# Designing a minibinder for an HTH merR-type domain

The target is a bacterial HTH merR-type domain-containing protein.

Target sequence: MTEELTVLTGTLLDEDIRCSLGDLCRICNVSAEFIHDMIEEGVITPVGRTPRQWRFGCTEIRRVQITLRLQRDLRINLPGCALVLDLLEELEELRRLHRR

Starting binder sequence: SKKKREEFVEKLNELATEISALRKKMKRKIESGDADDDELDDLRDEIESLLEKVIDLIEDYIKNN

The predicted pose of the binder on its target:
Amino acid sequence: MTEELTVLTGTLLDEDIRCSLGDLCRICNVSAEFIHDMIEEGVITPVGRTPRQWRFGCTEIRRVQITLRLQRDLRINLPGCALVLDLLEELEELRRLHRR
Amino acid sequence: SKKKREEFVEKLNELATEISALRKKMKRKIESGDADDDELDDLRDEIESLLEKVIDLIEDYIKNN
């Protein structure tokens, strides 16, 4: 699909998807190399094909922040952090459905 | 204890690394078009087996700590 459709979809579905790679690095105080590693391991997923075009939403910011705590406090590696984040999101969804 | 927590994390990291490698292998086969349905099913089964071990590891740690 075209760039225009991608932008409209992002704007309509997630108003927070606006952070560049540089913004994410500054917000979370991490290197671009670390962000690349997180993408490789599936911890976060950008919108866009190249690093210059990458955009990240609030979900990705939260995942970076949790990952930093998991590594610092528990020494869980990046593949482990990806698993933990996915499980936490599944648990949050189950709790939301039970509450309604 | 600290020693039991470190052993738990070591095993978690090992399982997670193995799962990551299998997921990357699946992704490469799908993207290349070389994917055979039986091969993909075998890889999925292997990942599911490892995820069960992760769940068992977590449950075991919680029960004993």

All structures and binding effects described here are computed rather than measured, and they may be mistaken.

## The binder's helices and the target's acidic and nonpolar surfaces

Q: Should I expect the binder mutation K24Y to leave binding intact, or change it?

A: The prediction is a large change for the worse. Lys24, on the binder's first helix, forms salt bridges with the target's Glu40 and Glu41. Tyrosine has no positive charge to offer them, which may be why the variant cannot be placed reliably on the target. As with every variant that falls short, it is dropped and the best design so far stands.

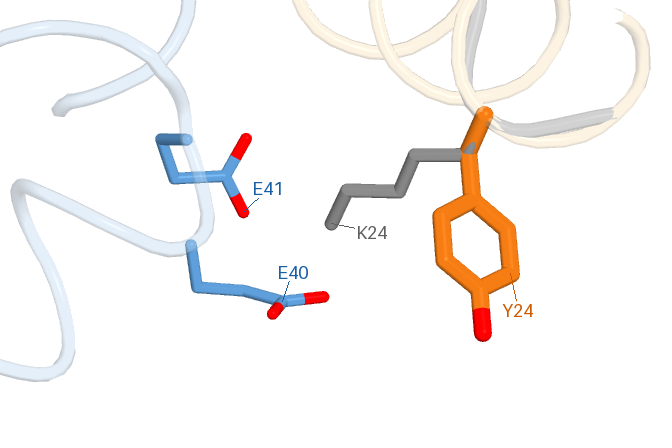
K24Y overlaid on the earlier design's pose near Glu40 and Glu41, with the old side chain gray, the new one orange and target residues blue. These views use one predicted model apiece and draw its polar contacts as dashes; a bond that most other predictions lack is treated as absent in the text.

Q: True or false: R23S, L51Y and V54I together would favor binding, relative to the best design so far.

A: False; they are predicted to disfavor it. The binder's Arg23, and Leu51 and Val54 on its second helix, all graze the target's Leu83, with Arg23 also near the target's Asp86. The variant's binding mode is uncertain, so the lost charge cannot be separated from the added bulk.

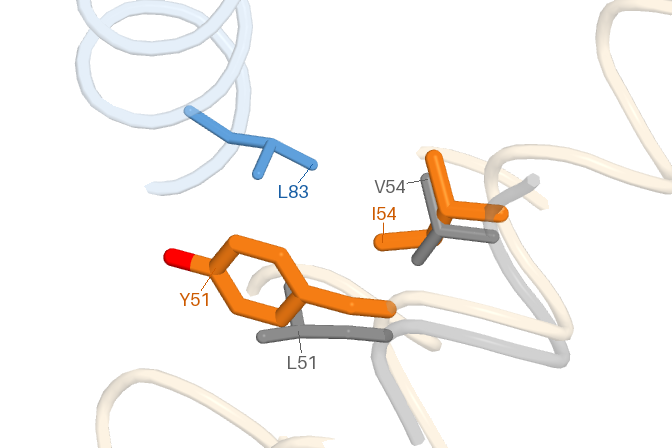
L51Y and V54I beside the target's Leu83.

Q: If A16I and V54Y were made, would binding suffer?

A: Yes, severely, according to the prediction. The binder's Ala16 rests against the target's Pro79 and Leu83, and its Val54 brushes that same leucine. No trustworthy complex emerges. Both replacements are larger, so crowding is plausible, though either could be responsible.

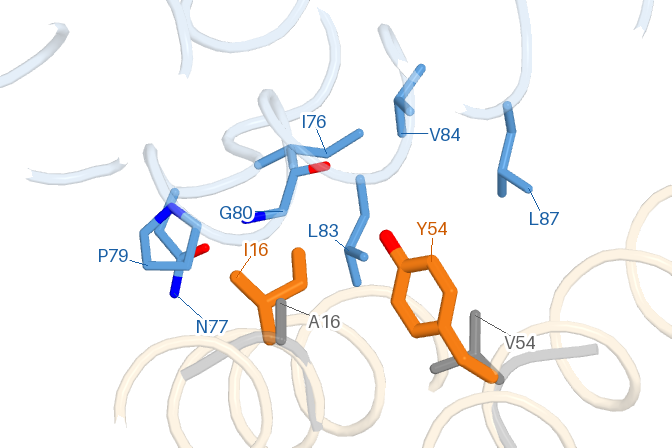
A16I and V54Y overlaid on the earlier design's pose, around the target's Pro79, Gly80 and Leu83.

## The target's loop and the helix that follows it

Q: Is the N13Q variant a stronger or weaker binder than the best design so far?

A: Much weaker, by prediction. The binder's Asn13 hydrogen-bonds to the backbone of the target's Arg75 and Asn77 and lies against Ile76 in the same loop. Glutamine keeps the amide but adds a carbon, and the model no longer settles on a pose. Backbone partners have little freedom to adjust, so exact reach probably matters.

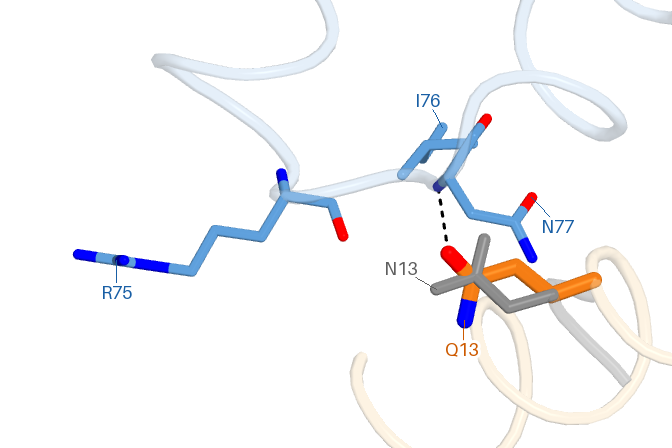
N13Q beside the target's Arg75, Ile76 and Asn77.

Q: Should I expect A16G to leave binding intact, or change it?

A: Expect a sharp decline in modelled binding, with no dependable pose. Glycine removes the methyl group that meets the target's Pro79 and Leu83, and it also tends to destabilize helices. Either effect could explain the loss.

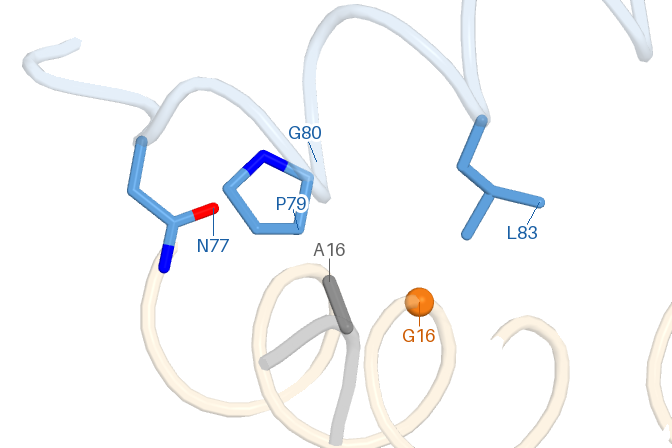
A16G near the target's Pro79, Gly80 and Leu83.

Q: True or false: L12F would favor binding, relative to the best design so far.

A: True, as computed, and L12F is carried forward. The binder's Leu12 reaches only the target's Ile76, whereas Phe12 also covers Gly80, Leu83 and Val84. The ring seems to fill a nonpolar hollow left open by the target's glycine. Nearby, the binder's Arg23 gains a salt bridge to the target's Asp86, and the target's Leu83 trades contact with the binder's Ala16 for contact with its Val54.

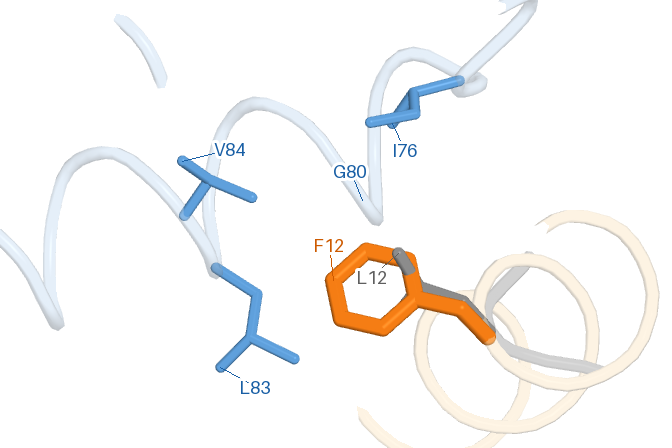
L12F among the target's Ile76, Gly80, Leu83 and Val84.

Q: If E46Q and L51K were made, would binding suffer?

A: No, predicted binding actually improves, and both mutations are kept. The binder's position 46 makes no lasting target contact either way, and Lys51 gives up leucine's light touch on the target's Leu83, which the binder's Ile19 now engages. These contacts hardly explain the gain. Both mutations make the binder less negative, which may suit an acidic target.

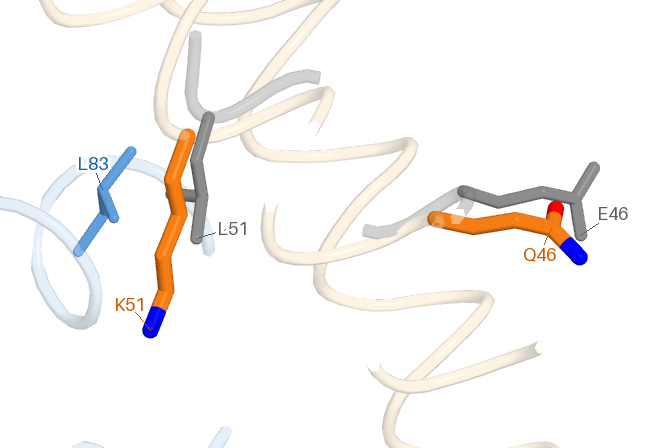
L51K and E46Q, with the target's Leu83.

Q: Is the S20M variant a stronger or weaker binder than the best design so far?

A: It is predicted to be far weaker. The binder's Ser20 hydrogen-bonds to the target's Glu41 while sitting against Pro79. Methionine touches the target's Pro79 and Ala82 but loses that bond. The binder's Thr17 picks up contact with that proline, while its Lys24 and Val54 lose packing against the target's Glu40 and Leu83, respectively. The site appears to suit a small hydroxyl side chain.

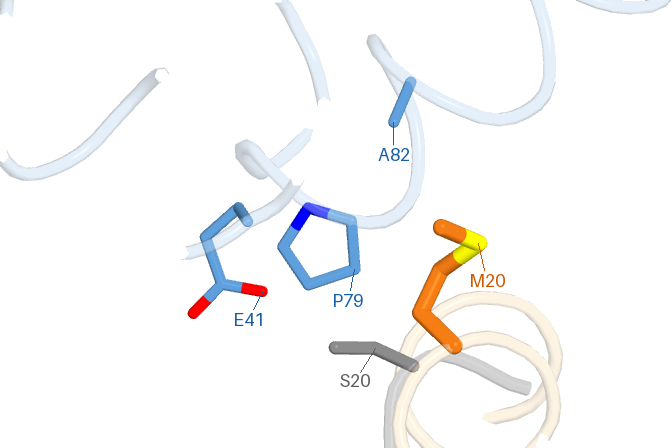
S20M near the target's Glu41, Pro79 and Ala82.

Q: Should I expect E6R with A16G to leave binding intact, or change it?

A: Predicted binding changes greatly, for the worse. Neither glutamate nor arginine at binder position 6 holds on to the target. Gly16 only skims the target's Pro79, where alanine sat firmly, and the binder's Thr17 loses its hydrogen bond to the target's Asn77. Since A16G already does badly alone, it is the likelier cause.

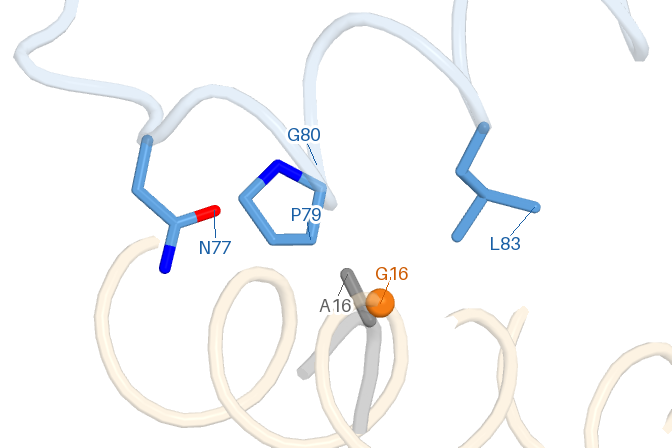
A16G with the target's Asn77, Pro79, Gly80 and Leu83.

## The acidic edge and the nonpolar center

Q: True or false: R23K with K24E would favor binding, relative to the best design so far.

A: False; the pair lowers predicted binding. The binder's Lys23 preserves the salt bridge to the target's Asp86, but its Glu24 abandons the target's Glu40 and Glu41, as like charges would suggest. The binder's Ile19 also slips off the target's Leu83. The charge reversal is the more probable culprit.

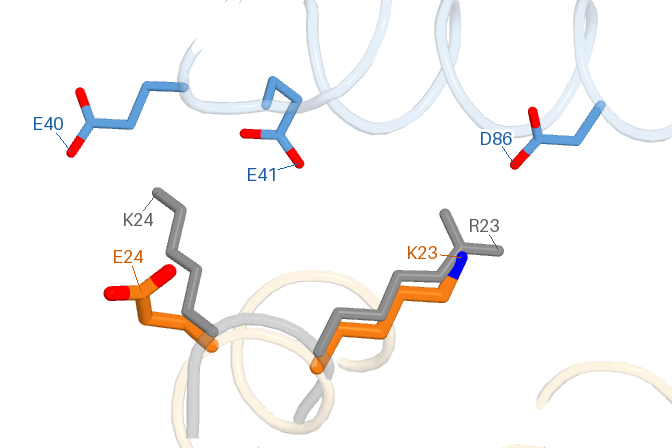
K24E and R23K, with the target's Glu40, Glu41 and Asp86.

Q: If V9S, F12L and K24M were made, would binding suffer?

A: Yes, the computed loss is large. The binder's Ser9 gains a hydrogen bond to the backbone of the target's Leu74, and its Arg5 leans on that residue. However, Leu12 retreats to the target's Ile76 alone, Met24 loses both target glutamates, and the binder's Arg23 lets go of the target's Asp86. The new contacts apparently cannot offset these losses.

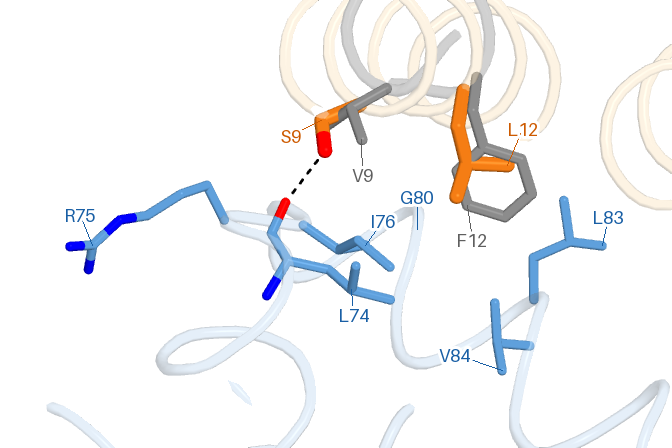
F12L and V9S near the target's Leu74, Ile76, Leu83 and Val84.

Q: Is the variant with A16T and S20Q a stronger or weaker binder than the best design so far?

A: Far weaker in the prediction, which finds no convincing placement. The binder's Ala16 and Ser20 lie a helical turn apart, both against the target's Pro79. Enlarging them may hold the helix away and disrupt serine's bond to the target's Glu41, though their separate effects are unknown.

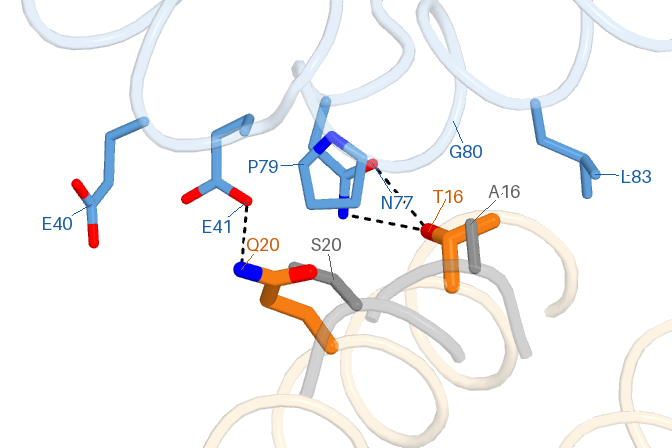
A16T and S20Q near the target's Glu41, Pro79 and Leu83.

Q: Should I expect R23K with V54A to leave binding intact, or change it?

A: It is predicted to change for the better, and both mutations go forward. The binder's Lys23 maintains the bridge to the target's Asp86. Ala54 has less contact with the target's Leu83 than valine does, but the binder's Ile55 now meets the target's Leu87. Trimming position 54 may let the second helix settle differently, though neither mutation is tested alone.

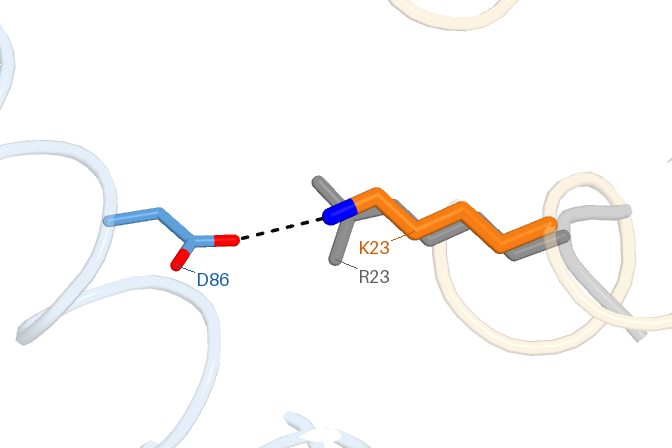
R23K beside the target's Asp86.

Q: True or false: F12M would favor binding, relative to the best design so far.

A: False; it is expected to disfavor binding strongly. The binder's Met12 only brushes the target's Leu83 and Val84 and loses Ile76 and Gly80, although its Val9 gains contact with the target's Leu74. Being nonpolar seems insufficient here, since a flexible chain lacks the ring's broad, rigid face.

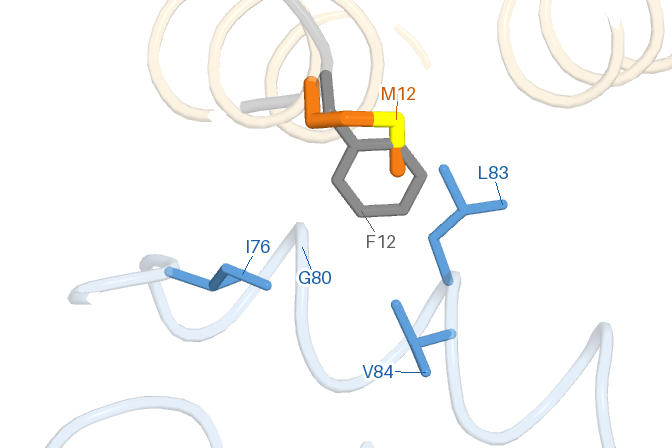
F12M among the target's Ile76, Gly80, Leu83 and Val84.

Q: If E6F, F12L and K23N were made, would binding suffer?

A: Yes, modelled binding falls. The binder's Phe6 finds no stable partner, Leu12 sits loosely in the hollow that phenylalanine fills, and Asn23 loses the bridge to the target's Asp86. A salt bridge that the best design so far makes between its Lys51 and the target's Glu90 also disappears. Several of these losses could contribute.

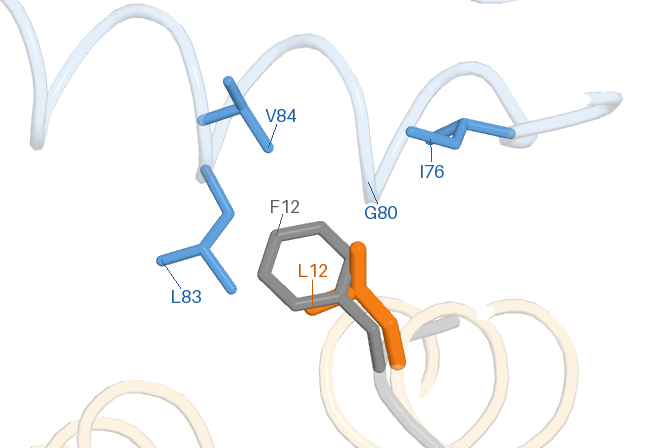
F12L with the target's Ile76, Gly80, Leu83 and Val84.

## In and around the target's loop

Q: Is the variant with E6K and N13L a stronger or weaker binder than the best design so far?

A: Much weaker, as modelled, with its position on the target unresolved. The binder's Glu6 only grazes the target's Arg75, whereas Asn13 bonds to the loop's backbone. Leucine resembles asparagine in size but its side chain cannot hydrogen-bond, so N13L is the main suspect.

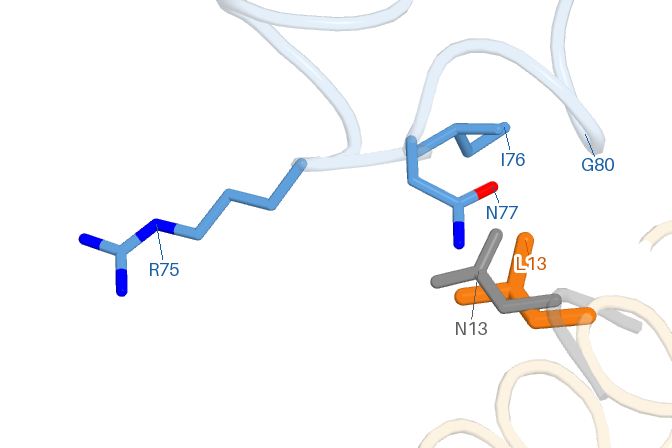
N13L beside the target's Arg75, Ile76 and Asn77.

Q: Should I expect F12K to leave binding intact, or change it?

A: Expect a steep drop in predicted binding, and no credible pose. Lysine would replace the ring with a charge among the target's nonpolar Ile76, Leu83 and Val84. Burying a charge without a partner is costly, which probably accounts for the result.

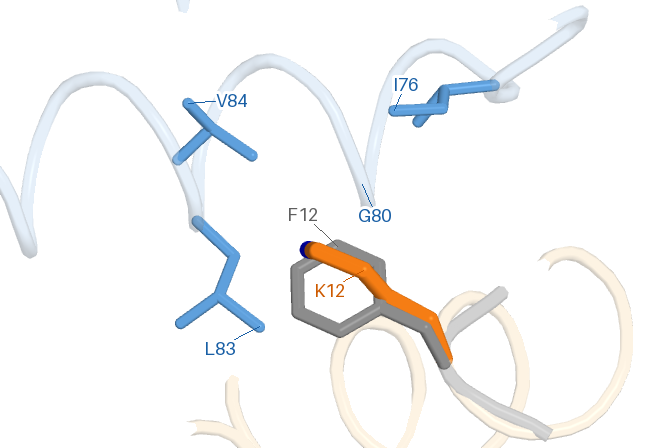
F12K among the target's Ile76, Gly80, Leu83 and Val84.

Q: True or false: T17M with S20K would favor binding, relative to the best design so far.

A: False; the prediction is much worse. The binder's Lys20 does form a salt bridge with the target's Glu41, but Met17 swaps a hydrogen bond to the target's Asn77 for contact with Pro79. The binder's Asn13 loses its bond to the target's Arg75, and its Lys24 separates from the target's Glu40. The longer side chains seem to disturb their neighbors more than a new bridge can repay.

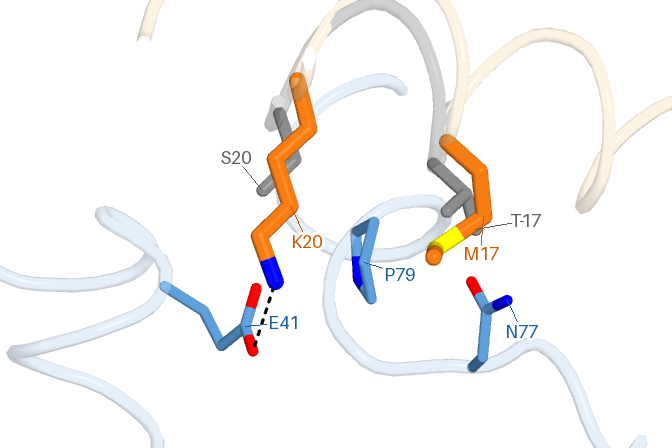
S20K and T17M near the target's Glu41, Asn77 and Pro79.

Q: If R5L, I55V and K63A were made, would binding suffer?

A: No, it is computed to improve, and all three are kept. The binder's Leu5 nestles against the target's Leu74, which arginine only skims. Val55 retains contact with the target's Leu87, and binder position 63 stays clear of the target. The binder's Lys24 loses its bridge to the target's Glu40 but keeps the one to Glu41. The new leucine pairing is a plausible source of the gain, though it is not isolated.

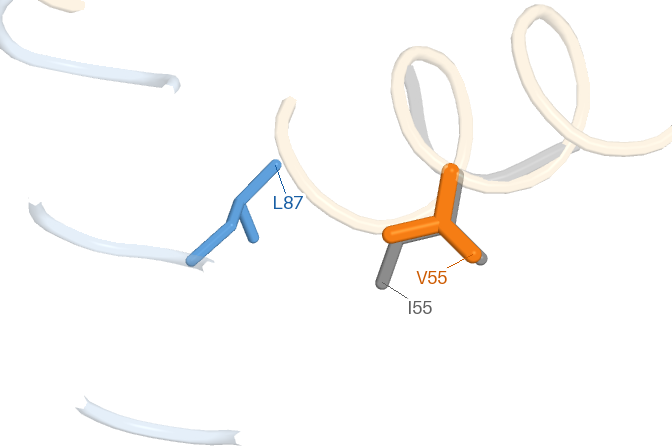
I55V beside the target's Leu87.

## What the target wants from a binder

The best design overall carries R5L, L12F, R23K, E46Q, L51K, V54A, I55V and K63A. It is predicted to bind far better than the starting design, and its modelled interface is well defined.

Final binder sequence: SKKKLEEFVEKFNELATEISALKKKMKRKIESGDADDDELDDLRDQIESLKEKAVDLIEDYIANN

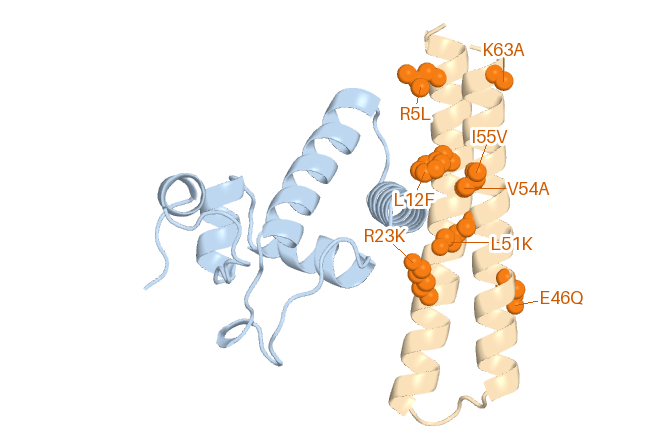
The final complex, with the target pale blue, the binder pale orange and side chains that differ from the start as orange spheres.

The predictions favor a nonpolar center, with the binder's Phe12 spanning the target's Ile76, Gly80, Leu83 and Val84. The binder's Leu5, Val9, Ile19 and Val55 extend it, meeting the target's Leu74, Ile76, Leu83 and Leu87, respectively.

They also favor short side chains along the binder's first helix: Asn13 and Thr17 to hydrogen-bond with the target's loop, Ala16 against the target's Pro79, and Ser20 to bond with the target's Glu41. At the edges they favor positive charge, with the binder's Lys23, Lys24 and Lys51 pairing with the target's Asp86, Glu41 and Glu90, respectively.

The changes to avoid in the binder, on these predictions, are leucine, methionine or lysine at position 12, replacing Asn13, glycine at 16, lengthening Ser20 and removing the positive charge at 24. Extra bulk at 16, 17 or 54 also looks unfavorable, although it is only tested alongside other mutations.